# Antibody recognition of 7,8-dihydroneopterin aldolase

The target is 7,8-dihydroneopterin aldolase, an enzyme of folate biosynthesis, from a Latescibacteria bacterium. The site spans helices rich in acidic residues, strands bearing aromatic side chains, and proline-rich loops.

Target sequence: MENSPPLGAFSLTGEPRTDIFGVMTGVLRISRLRFYGYHGILPEEREEGQPFEVDLELSWDMSGAVDSDRLEDTVDYRKVVERVRDAVTSPPVELLEHLAGRILGGLREAFPELTGIVVRARKPEPPIPGVMGGVEVELRWP

Starting antibody Fv: VH: QVQLVQSGAEVKKPGASVKVSCKAFGYTFKRLLIHWVRQAPGQGLEWVGWIFTHGGYTNYAQKFQGRVTMTRDTSISTAYMELSRLRSDDTAVYYCARLAGQPSGKSIWGQGTMVTVSS VL: DIQMTQSPSSVSASVGDRVTIACRASESVKDVLNWYQQRPGKAPQLLIYAASKLKSGVPSRFSGSGSGTDFTLTINSLQPEDFATYYCQQNYYDTYTFGGGTKLEIK

The predicted pose of the binder on its target:
Amino acid sequence: MENSPPLGAFSLTGEPRTDIFGVMTGVLRISRLRFYGYHGILPEEREEGQPFEVDLELSWDMSGAVDSDRLEDTVDYRKVVERVRDAVTSPPVELLEHLAGRILGGLREAFPELTGIVVRARKPEPPIPGVMGGVEVELRWP
Amino acid sequence: QVQLVQSGAEVKKPGASVKVSCKAFGYTFKRLLIHWVRQAPGQGLEWVGWIFTHGGYTNYAQKFQGRVTMTRDTSISTAYMELSRLRSDDTAVYYCARLAGQPSGKSIWGQGTMVTVSS
Amino acid sequence: DIQMTQSPSSVSASVGDRVTIACRASESVKDVLNWYQQRPGKAPQLLIYAASKLKSGVPSRFSGSGSGTDFTLTINSLQPEDFATYYCQQNYYDTYTFGGGTKLEIK
């Protein structure tokens, strides 16, 4: 009985083989991106601001990058971080949900190869008595 | 009226560290964004970093990553900036400040602390 | 890191003159740009925030304009107290970068 060989992104001769290997969906996680912003409805949030944190989970077919080891064949997470910074430092919005939606929508537009996005946006130290662990919104697409 | 009052001038040798203090008066210190900005003699302003006093969150200019540490003691309304492995080109006046970044346009600067690094 | 370039580095002018100072950002900072004035031996003071909004108490002879990457500070009818160094500063990115400064000297 023939064992299936370990099937990577390469043929038995060491060359890339996409016909042997289907879609390889992977997840890139970027955690605790920190930027200073003025989003919120409270006067002290709008006037003094606060740190915001963002987590991302980005899914796409990673087989190209796995095969080639080339930057142009992947989602460049440096550009992802720049998009998040732009969203958090853009003109203030009132709702954390709106900020999270801005981030998610911007990433969908900038990186059409993405097949899944999770955005967690948080105020780790909101000016709300009794809230000791922060406030967080998570949006998912799809 | 709000004020930021800094510690006095320091003279250090290369390789040493310096810790500058910045005491806030007339503010509730618990939720302030305090910036540190330096100015070498005859030169321009250079941003070093900030500390958010609630929780102690910090952000440093890339140039100072690994050499600067900003802390605070909320019980005495004081922020600190410590710069290690000093070099002669770290000679500067170091300001603590609240910089404009809000619609109000409020900006308050400490008096500055001269740090001289010489062998 | 974003770079902020000011020009000119110095300018000589007379009382009553109109002066313009330019600031260019290496990447867009939208309108999140401030102007500071620093007199010799003193800490800087804010003049303009959000590119064009005068801080309370700043004389109307000061004005700011621009967005994106190109910004201008204009001083109409210079007064003796206006001879100082001027800095632009962005806070659109968390790194709060200053320009190199423009020294305004009396002719």
């Amino acid at each position: 009985m023939e064992n299936s060989p370990p099937l990577g992104a390469f043929s038995l001769t060491g060359e890339p083989r996409t016909d042997i290997f289907g879609v390889m969906t992977g997840v890139l996680r970027i955690s605790r991106l920190r930027f200073y912003g003025y989003h919120g409805i409270l006067p002290e949030e709008r006037e003094e601001g606060q740190p915001f944190e963002v987590d991302l989970e980005l899914s796409w077919d990673m087989s190209g990058a796995v095969d080639s080891d080339r930057l142009e064949d992947t989602v460049d997470y440096r550009k992802v971080v720049e998009r998040v910074r732009d969203a958090v430092t853009s003109p203030p919005v009132e709702l954390l949900e709106h900020l999270a939606g801005r981030i998610l929508g911007g990433l969908r537009e900038a990186f059409p190869e993405l097949t899944g996005i999770v955005v967690r946006a948080r105020k780790p130290e909101p000016p709300i008595p009794g809230v000791m662990g922060g406030v967080e919104v998570e949006l998912r697409w799809p | 009226q709000v004020q930021l009052v800094q510690s006095g001038a320091e003279v250090k040798k290369p390789g040493a560290s310096v810790k500058v203090s910045c005491k806030a008066f007339g503010y509730t210190f618990k939720r302030l964004l305090i910036h540190w900005v330096r100015q070498a003699p005859g030169q321009g302003l250079e941003w070093v970093g900030w500390i958010f006093t609630h929780g102690g969150y910090t952000n440093y200019a890339q140039k100072f990553q690994g050499r600067v540490t900003m802390t605070r003691d909320t019980s005495i309304s004081t922020a600190y900036m410590e710069l290690s492995r000093l070099r002669s080109d770290d000679t500067a006046v170091y300001y603590c400040a609240r910089l404009a970044g809000q619609p109000s346009g409020k900006s308050i600067w400490g008096q500055g602390t001269m740090v001289t690094v010489s062998s | 890191d974003i770079q902020m370039t000011q020009s000119p580095s110095s300018v000589s002018a007379s009382v009553g003159d109109r002066v313009t100072i330019a600031c260019r950002a290496s990447e867009s900072v939208k309108d999140v740009l401030n102007w500071y004035q620093q007199r010799p031996g003193k800490a800087p003071q804010l003049l303009i925030y959000a590119a064009s909004k005068l801080k309370s108490g700043v004389p109307s002879r000061f004005s700011g304009s621009g967005s994106g990457t190109d910004f201008t500070l204009t001083i109409n009818s210079l007064q003796p107290e206006d001879f100082a160094t001027y800095y632009c500063q962005q806070n659109y990115y968390d790194t709060y970068t200053f320009g190199g400064g423009t020294k305004l000297e009396i002719k």

Antibody residues are marked HC (heavy chain) or LC (light chain) and numbered sequentially along each chain; unmarked residues belong to the target. Each variant is built on the running best and compared with it. All structures and outcomes here come from computation, and none has been measured in an experiment.

## The HC third loop and the LC loops

Asparagine in place of HC Ser104, together with histidine in place of LC Val32, is predicted to be advantageous. Neither original side chain holds a steady contact with the target. HC Asn104 now hydrogen-bonds to the backbone of Glu47, while LC His32 rests against Thr89 and bonds to its backbone. Polar groups that can reach the target's main chain may explain the gain, though neither substitution can be credited alone. Both are carried forward.

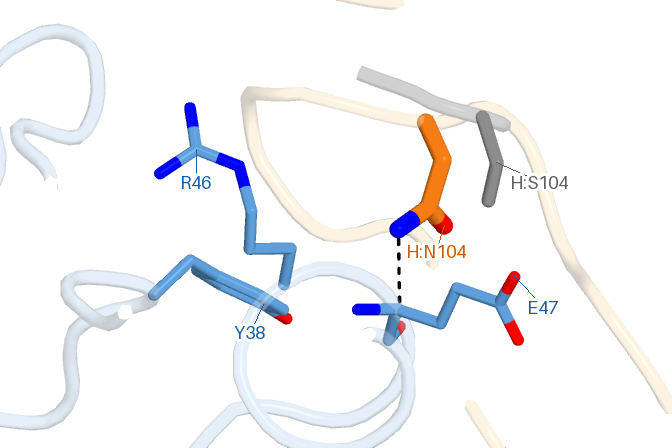
Asparagine (orange) in place of HC Ser104 (gray, from the old binder overlaid on the new pose), with target Tyr38, Arg46 and Glu47 in blue. Here and below, any dashes link polar atoms that lie close in one sampled model; some don't hold up in repeat predictions, and the text doesn't count them.

A variant with glutamine in place of LC Tyr92 and glutamate in place of LC Asp94 ranks worse and is set aside. The tyrosine's packing against Arg85 and Asp86 gives way to a hydrogen bond with Thr89, and the longer acid lies against Phe35, which the aspartate only grazes. Elsewhere, LC Glu27 gains a salt bridge to Arg85 and HC Arg31 loses its bond to Gln50. The cost cannot be divided between the substitutions.

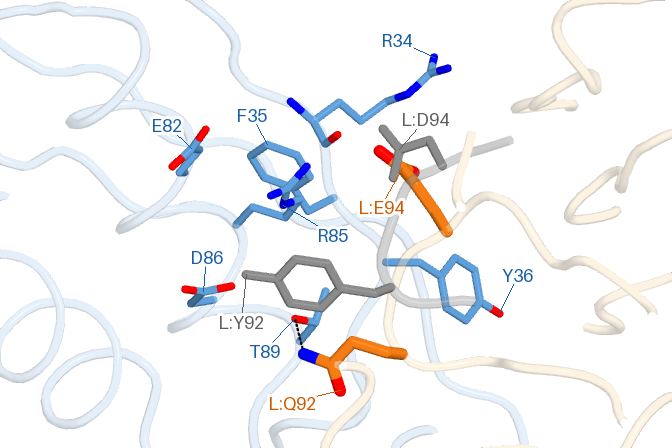
Glutamine in place of LC Tyr92 and glutamate in place of LC Asp94, with target Phe35, Arg85, Asp86 and Thr89.

## The HC loops facing the strands and Glu125

With arginine in place of HC Leu33, the antibody is predicted to bind more tightly. Leucine packs against Tyr36; arginine preserves that contact and adds a hydrogen bond to Tyr38. Its hydrocarbon stem plausibly does the leucine's work while its polar tip reaches a further partner. This variant becomes the running best.

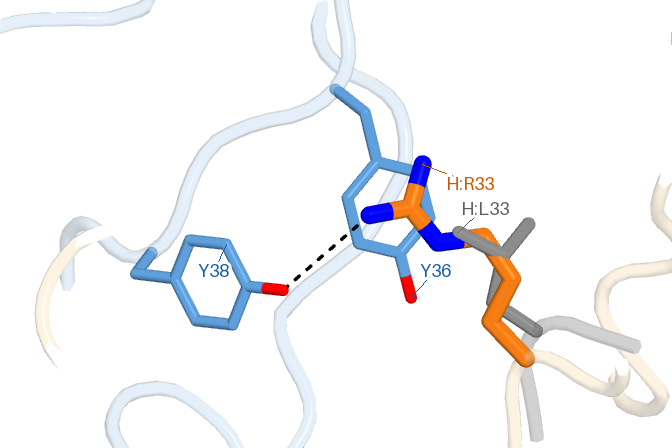
Arginine in place of HC Leu33, with target Tyr36 and Tyr38.

Arginine in place of HC Tyr57 is predicted to be damaging. The tyrosine lies across Pro51, Pro124 and Glu125. Arginine still meets the prolines and forms a salt bridge with Glu53, but it brings positive charge close to Arg34. Repulsion and the loss of the flat ring probably outweigh the new ion pair, and the tyrosine stays.

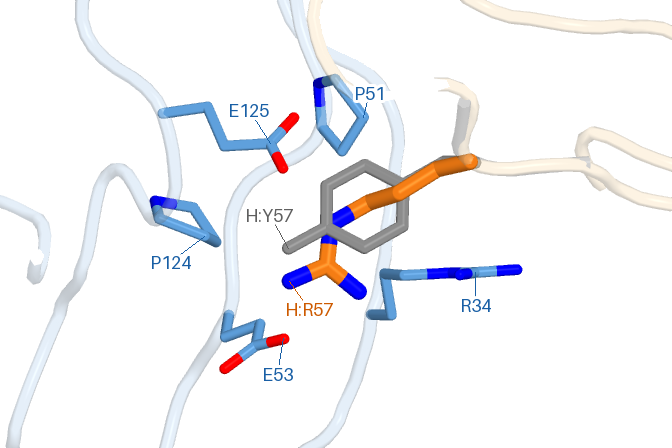
Arginine in place of HC Tyr57, with target Arg34, Pro51, Glu53, Pro124 and Glu125.

Combining isoleucine in place of HC Arg31 with alanine in place of HC Gly55 gives a variant that ranks worse. The arginine forms a salt bridge with Glu44, hydrogen-bonds to Gln50 and the Glu125 backbone, and leans on Pro127. Isoleucine retains only the proline contact. Alanine presses against Glu125, which glycine scarcely reaches, and HC Trp50 loses its packing with Tyr36. Lost polar bonds are a likely cause, although the added methyl group may contribute. Neither substitution is kept.

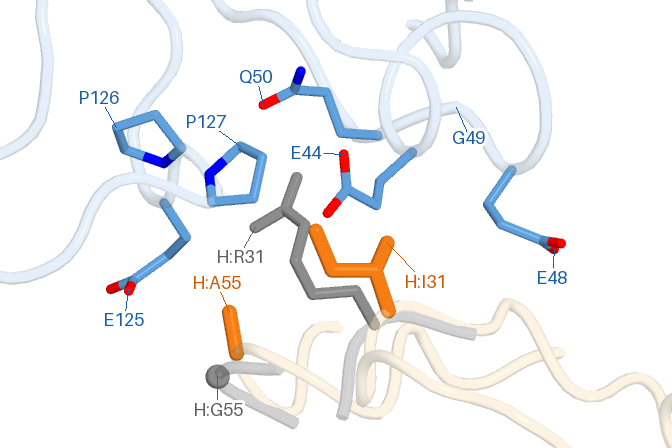
Isoleucine in place of HC Arg31 and alanine in place of HC Gly55, with target Glu44, Gln50, Glu125 and Pro127.

## The LC side, near Thr89 and Phe35

Glutamine in place of LC His32 is predicted to be tolerated, leaving the running best unchanged. It gives up the histidine's packing against Thr89 but keeps the hydrogen bond to that residue's backbone, and the HC Gln102 backbone gains a bond to Tyr38. A ring seems dispensable here when the polar contact survives.

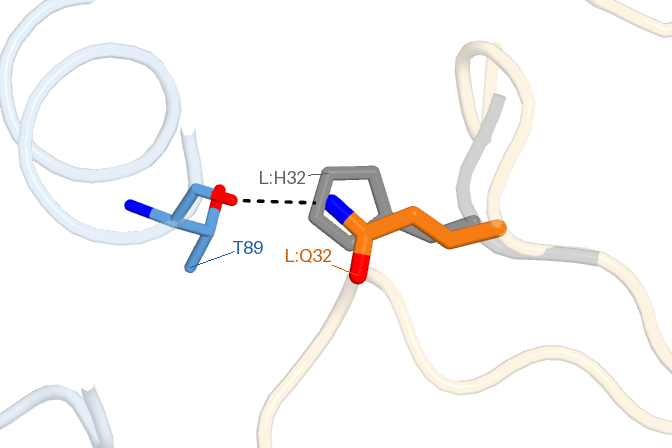
Glutamine in place of LC His32, with target Thr89.

With threonine in place of LC Tyr92, the design ranks about the same. In the running best, the tyrosine bonds to Glu82 and lies against Arg85, whereas threonine merely brushes Thr89. Neighbouring LC Tyr93 picks up contacts with Asp86 and Thr89, which may compensate. The substitution is not adopted.

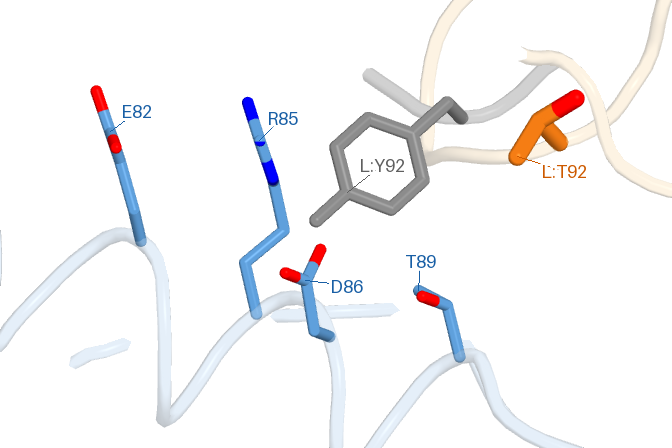
Threonine in place of LC Tyr92, with target Glu82, Arg85, Asp86 and Thr89.

The variant carrying asparagine in place of LC Asp94 is predicted to bind more weakly. Aspartate only skims Arg34, Phe35 and Tyr36, while asparagine bonds to the Arg34 backbone and settles against Phe35. The HC Thr58 backbone loses its own bond to Arg34. These contacts do not clearly explain the result, though a negative charge near Arg34 may help without close contact. Aspartate is retained.

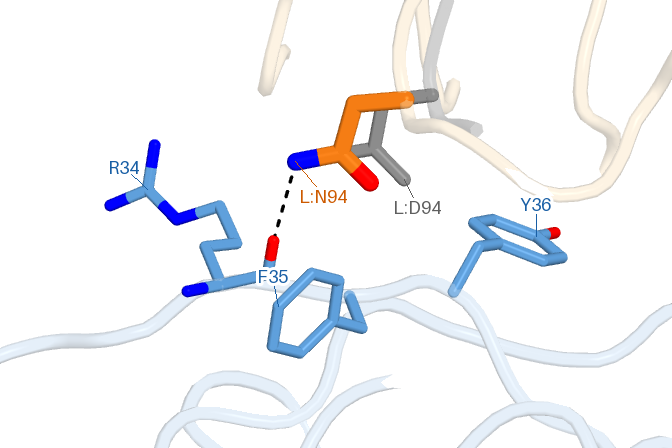
Asparagine in place of LC Asp94, with target Arg34, Phe35 and Tyr36.

## The acidic helix and the Glu125 loop

Lysine in place of HC Arg31 ranks worse and is dropped. It preserves the salt bridge to Glu44 and the contact with Pro127, but lacks the hydrogen bonds to Gln50 and the Glu125 backbone. Positive charge alone therefore appears insufficient: arginine's broad guanidinium group can span partners that lysine's compact amine cannot.

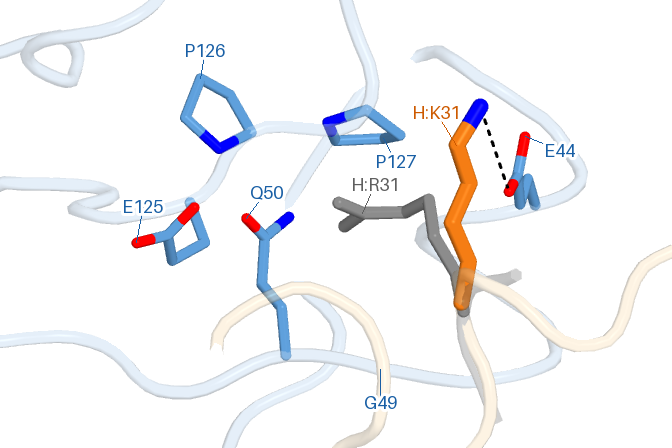
Lysine in place of HC Arg31, with target Glu44, Gln50, Glu125 and Pro127.

Threonine in place of HC Lys30, paired with serine in place of HC Asn104, is predicted to be damaging. Neither residue at HC position 30 steadily contacts the target, while serine lacks the asparagine's bond to the Glu47 backbone. That loss is the more visible explanation, but the pair does not isolate it. The running best stands.

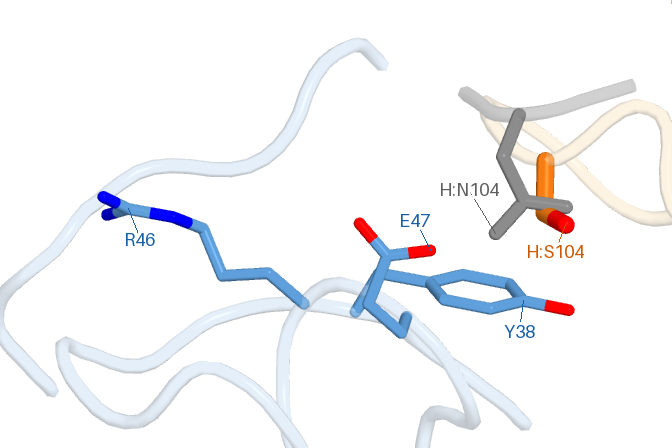
Serine in place of HC Asn104, with target Tyr38, Arg46 and Glu47.

Proline in place of HC His54 ranks better and is carried forward. Histidine both packs against Glu125 and hydrogen-bonds to it; proline keeps just the packing. The salt bridge from HC Arg31 to Glu44 relaxes into simple contact, and the links from HC Thr58 to Arg34 and HC Lys106 to Glu48 disappear. The contacts do not account for the gain. Proline's restricted backbone may favor a suitable loop shape.

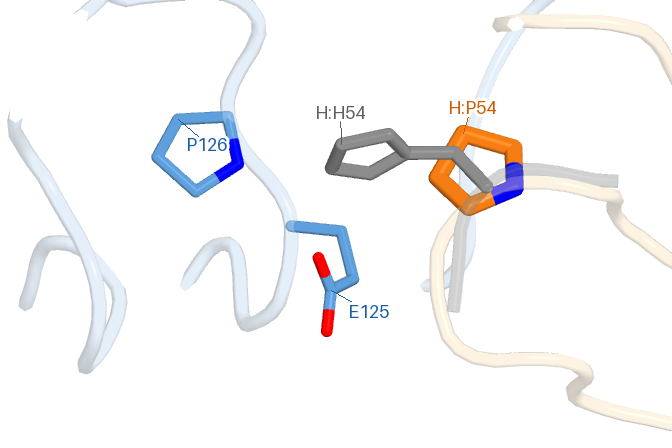
Proline in place of HC His54, with target Glu125 and Pro126.

## Around Tyr36, Glu48 and Thr89

With tyrosine in place of HC Phe52, the antibody is predicted to bind more weakly, so phenylalanine stays. Either ring sits against Tyr36, Gln50 and Pro51. With tyrosine, however, HC Arg31 loses its bond to Gln50, HC Arg33 its bond to Tyr38, and HC Pro54 its packing with Glu125. Although HC Arg31 regains the Glu44 salt bridge, the extra hydroxyl seems to unsettle its surroundings.

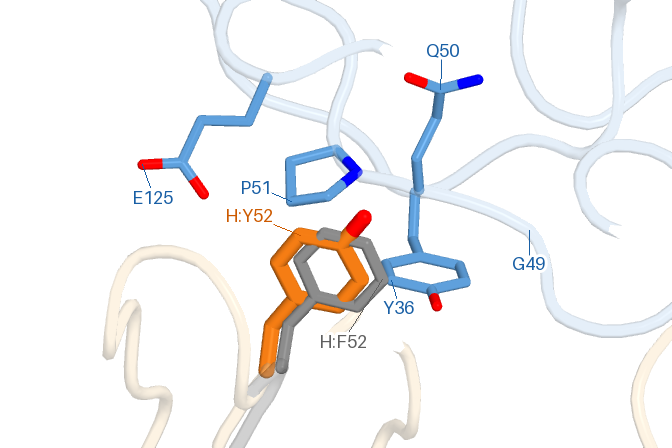
Tyrosine in place of HC Phe52, with target Tyr36, Gln50, Pro51 and Glu125.

A variant with serine in place of HC Arg31 and histidine in place of HC Arg98 ranks far worse and is discarded. Serine hydrogen-bonds to Glu44 but no longer reaches Gln50, Glu125 or Pro127. Histidine offers Glu48 a hydrogen bond where arginine makes a salt bridge. Reduced reach and reduced charge against an acidic surface could both matter, in unknown proportions.

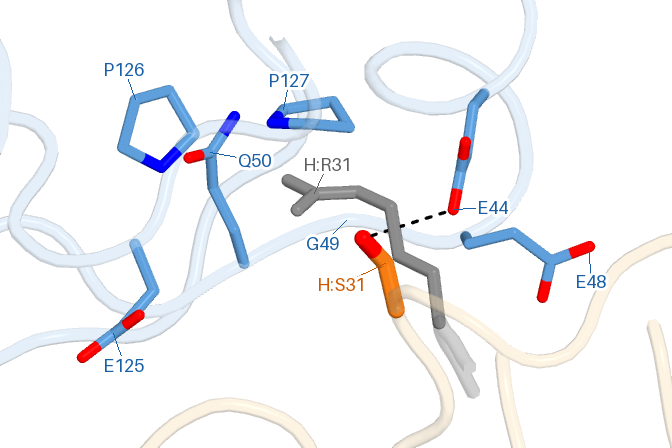
Serine in place of HC Arg31, with target Glu44, Gln50, Glu125 and Pro127.

Isoleucine in place of HC Arg33 is predicted to be severely damaging. It still touches Tyr36 but cannot bond to Tyr38, while HC Phe52 comes away from Tyr36 and HC Tyr57 from Pro51. Besides lacking a polar tip, the branched side chain may disturb the aromatic packing nearby. Arginine remains.

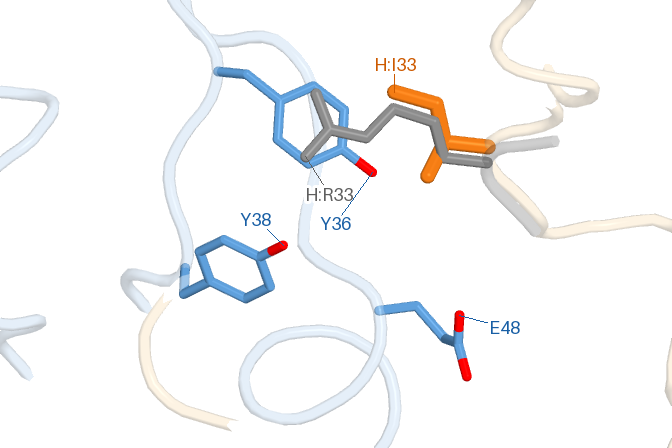
Isoleucine in place of HC Arg33, with target Tyr36, Tyr38 and Glu48.

Phenylalanine in place of LC Tyr92 is predicted to be tolerated, though it is not adopted. The tyrosine here packs against Arg85 and Thr89 and bonds to Asp86. Phenylalanine makes only glancing contact with Asp86 and Thr89, and LC His32 also loses its hold on Thr89. Either this region contributes modestly, or a new bond from the HC Arg33 backbone to Glu48 may offset the losses.

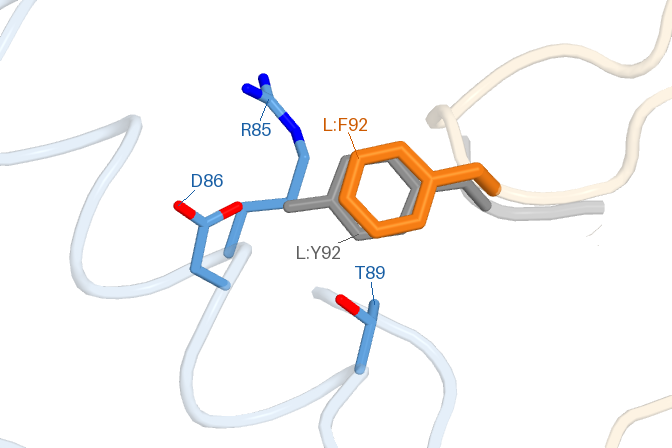
Phenylalanine in place of LC Tyr92, with target Arg85, Asp86 and Thr89.

Isoleucine in place of HC Leu32 ranks about level with the running best, which keeps its leucine. Leucine rests against Glu48 and isoleucine hardly meets it, suggesting that this packing adds little.

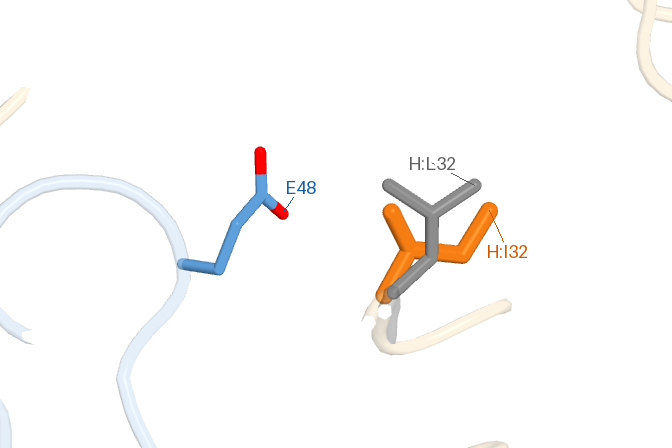
Isoleucine in place of HC Leu32, with target Glu48.

## The interface as a whole

The overall best design carries HC Arg33, HC Pro54, HC Asn104 and LC His32. It ranks far better than the start, and its interface is predicted with moderate confidence.

Its sequence: VH: QVQLVQSGAEVKKPGASVKVSCKAFGYTFKRLRIHWVRQAPGQGLEWVGWIFTPGGYTNYAQKFQGRVTMTRDTSISTAYMELSRLRSDDTAVYYCARLAGQPNGKSIWGQGTMVTVSS VL: DIQMTQSPSSVSASVGDRVTIACRASESVKDHLNWYQQRPGKAPQLLIYAASKLKSGVPSRFSGSGSGTDFTLTINSLQPEDFATYYCQQNYYDTYTFGGGTKLEIK

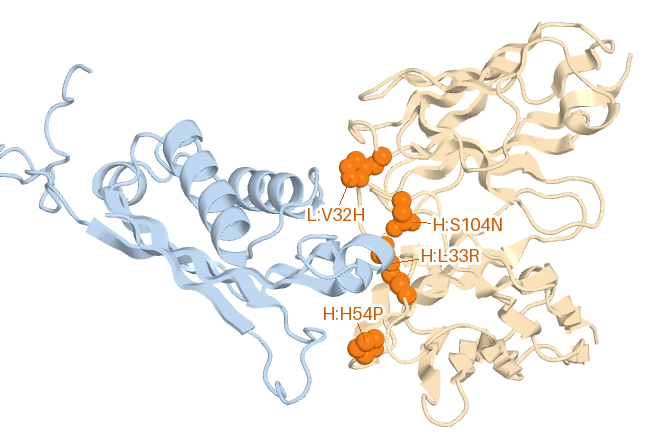
The whole final complex, with the target pale blue, the antibody pale orange and side chains that differ from the start as orange spheres.

The predictions favor long, basic HC side chains that also make specific polar contacts. HC Arg31 reaches Gln50 and the Glu125 backbone, and HC Arg33 engages Tyr36 and Tyr38. HC Arg98 pairs with Glu48 and HC Asn104 bonds to the Glu47 backbone, although their support comes only from paired substitutions. Around Pro51, the preference is for the rings of HC Phe52 and HC Tyr57, with proline at HC position 54.

The LC appears more permissive near Thr89: its position 32 accepts histidine or glutamine, and its position 92 accepts tyrosine, phenylalanine or threonine. At LC position 94, aspartate is favored over asparagine.

The predictions disfavor shorter side chains at HC position 31, purely aliphatic ones at HC position 33, a ring hydroxyl at HC position 52, and arginine at HC position 57, beside the target's Arg34.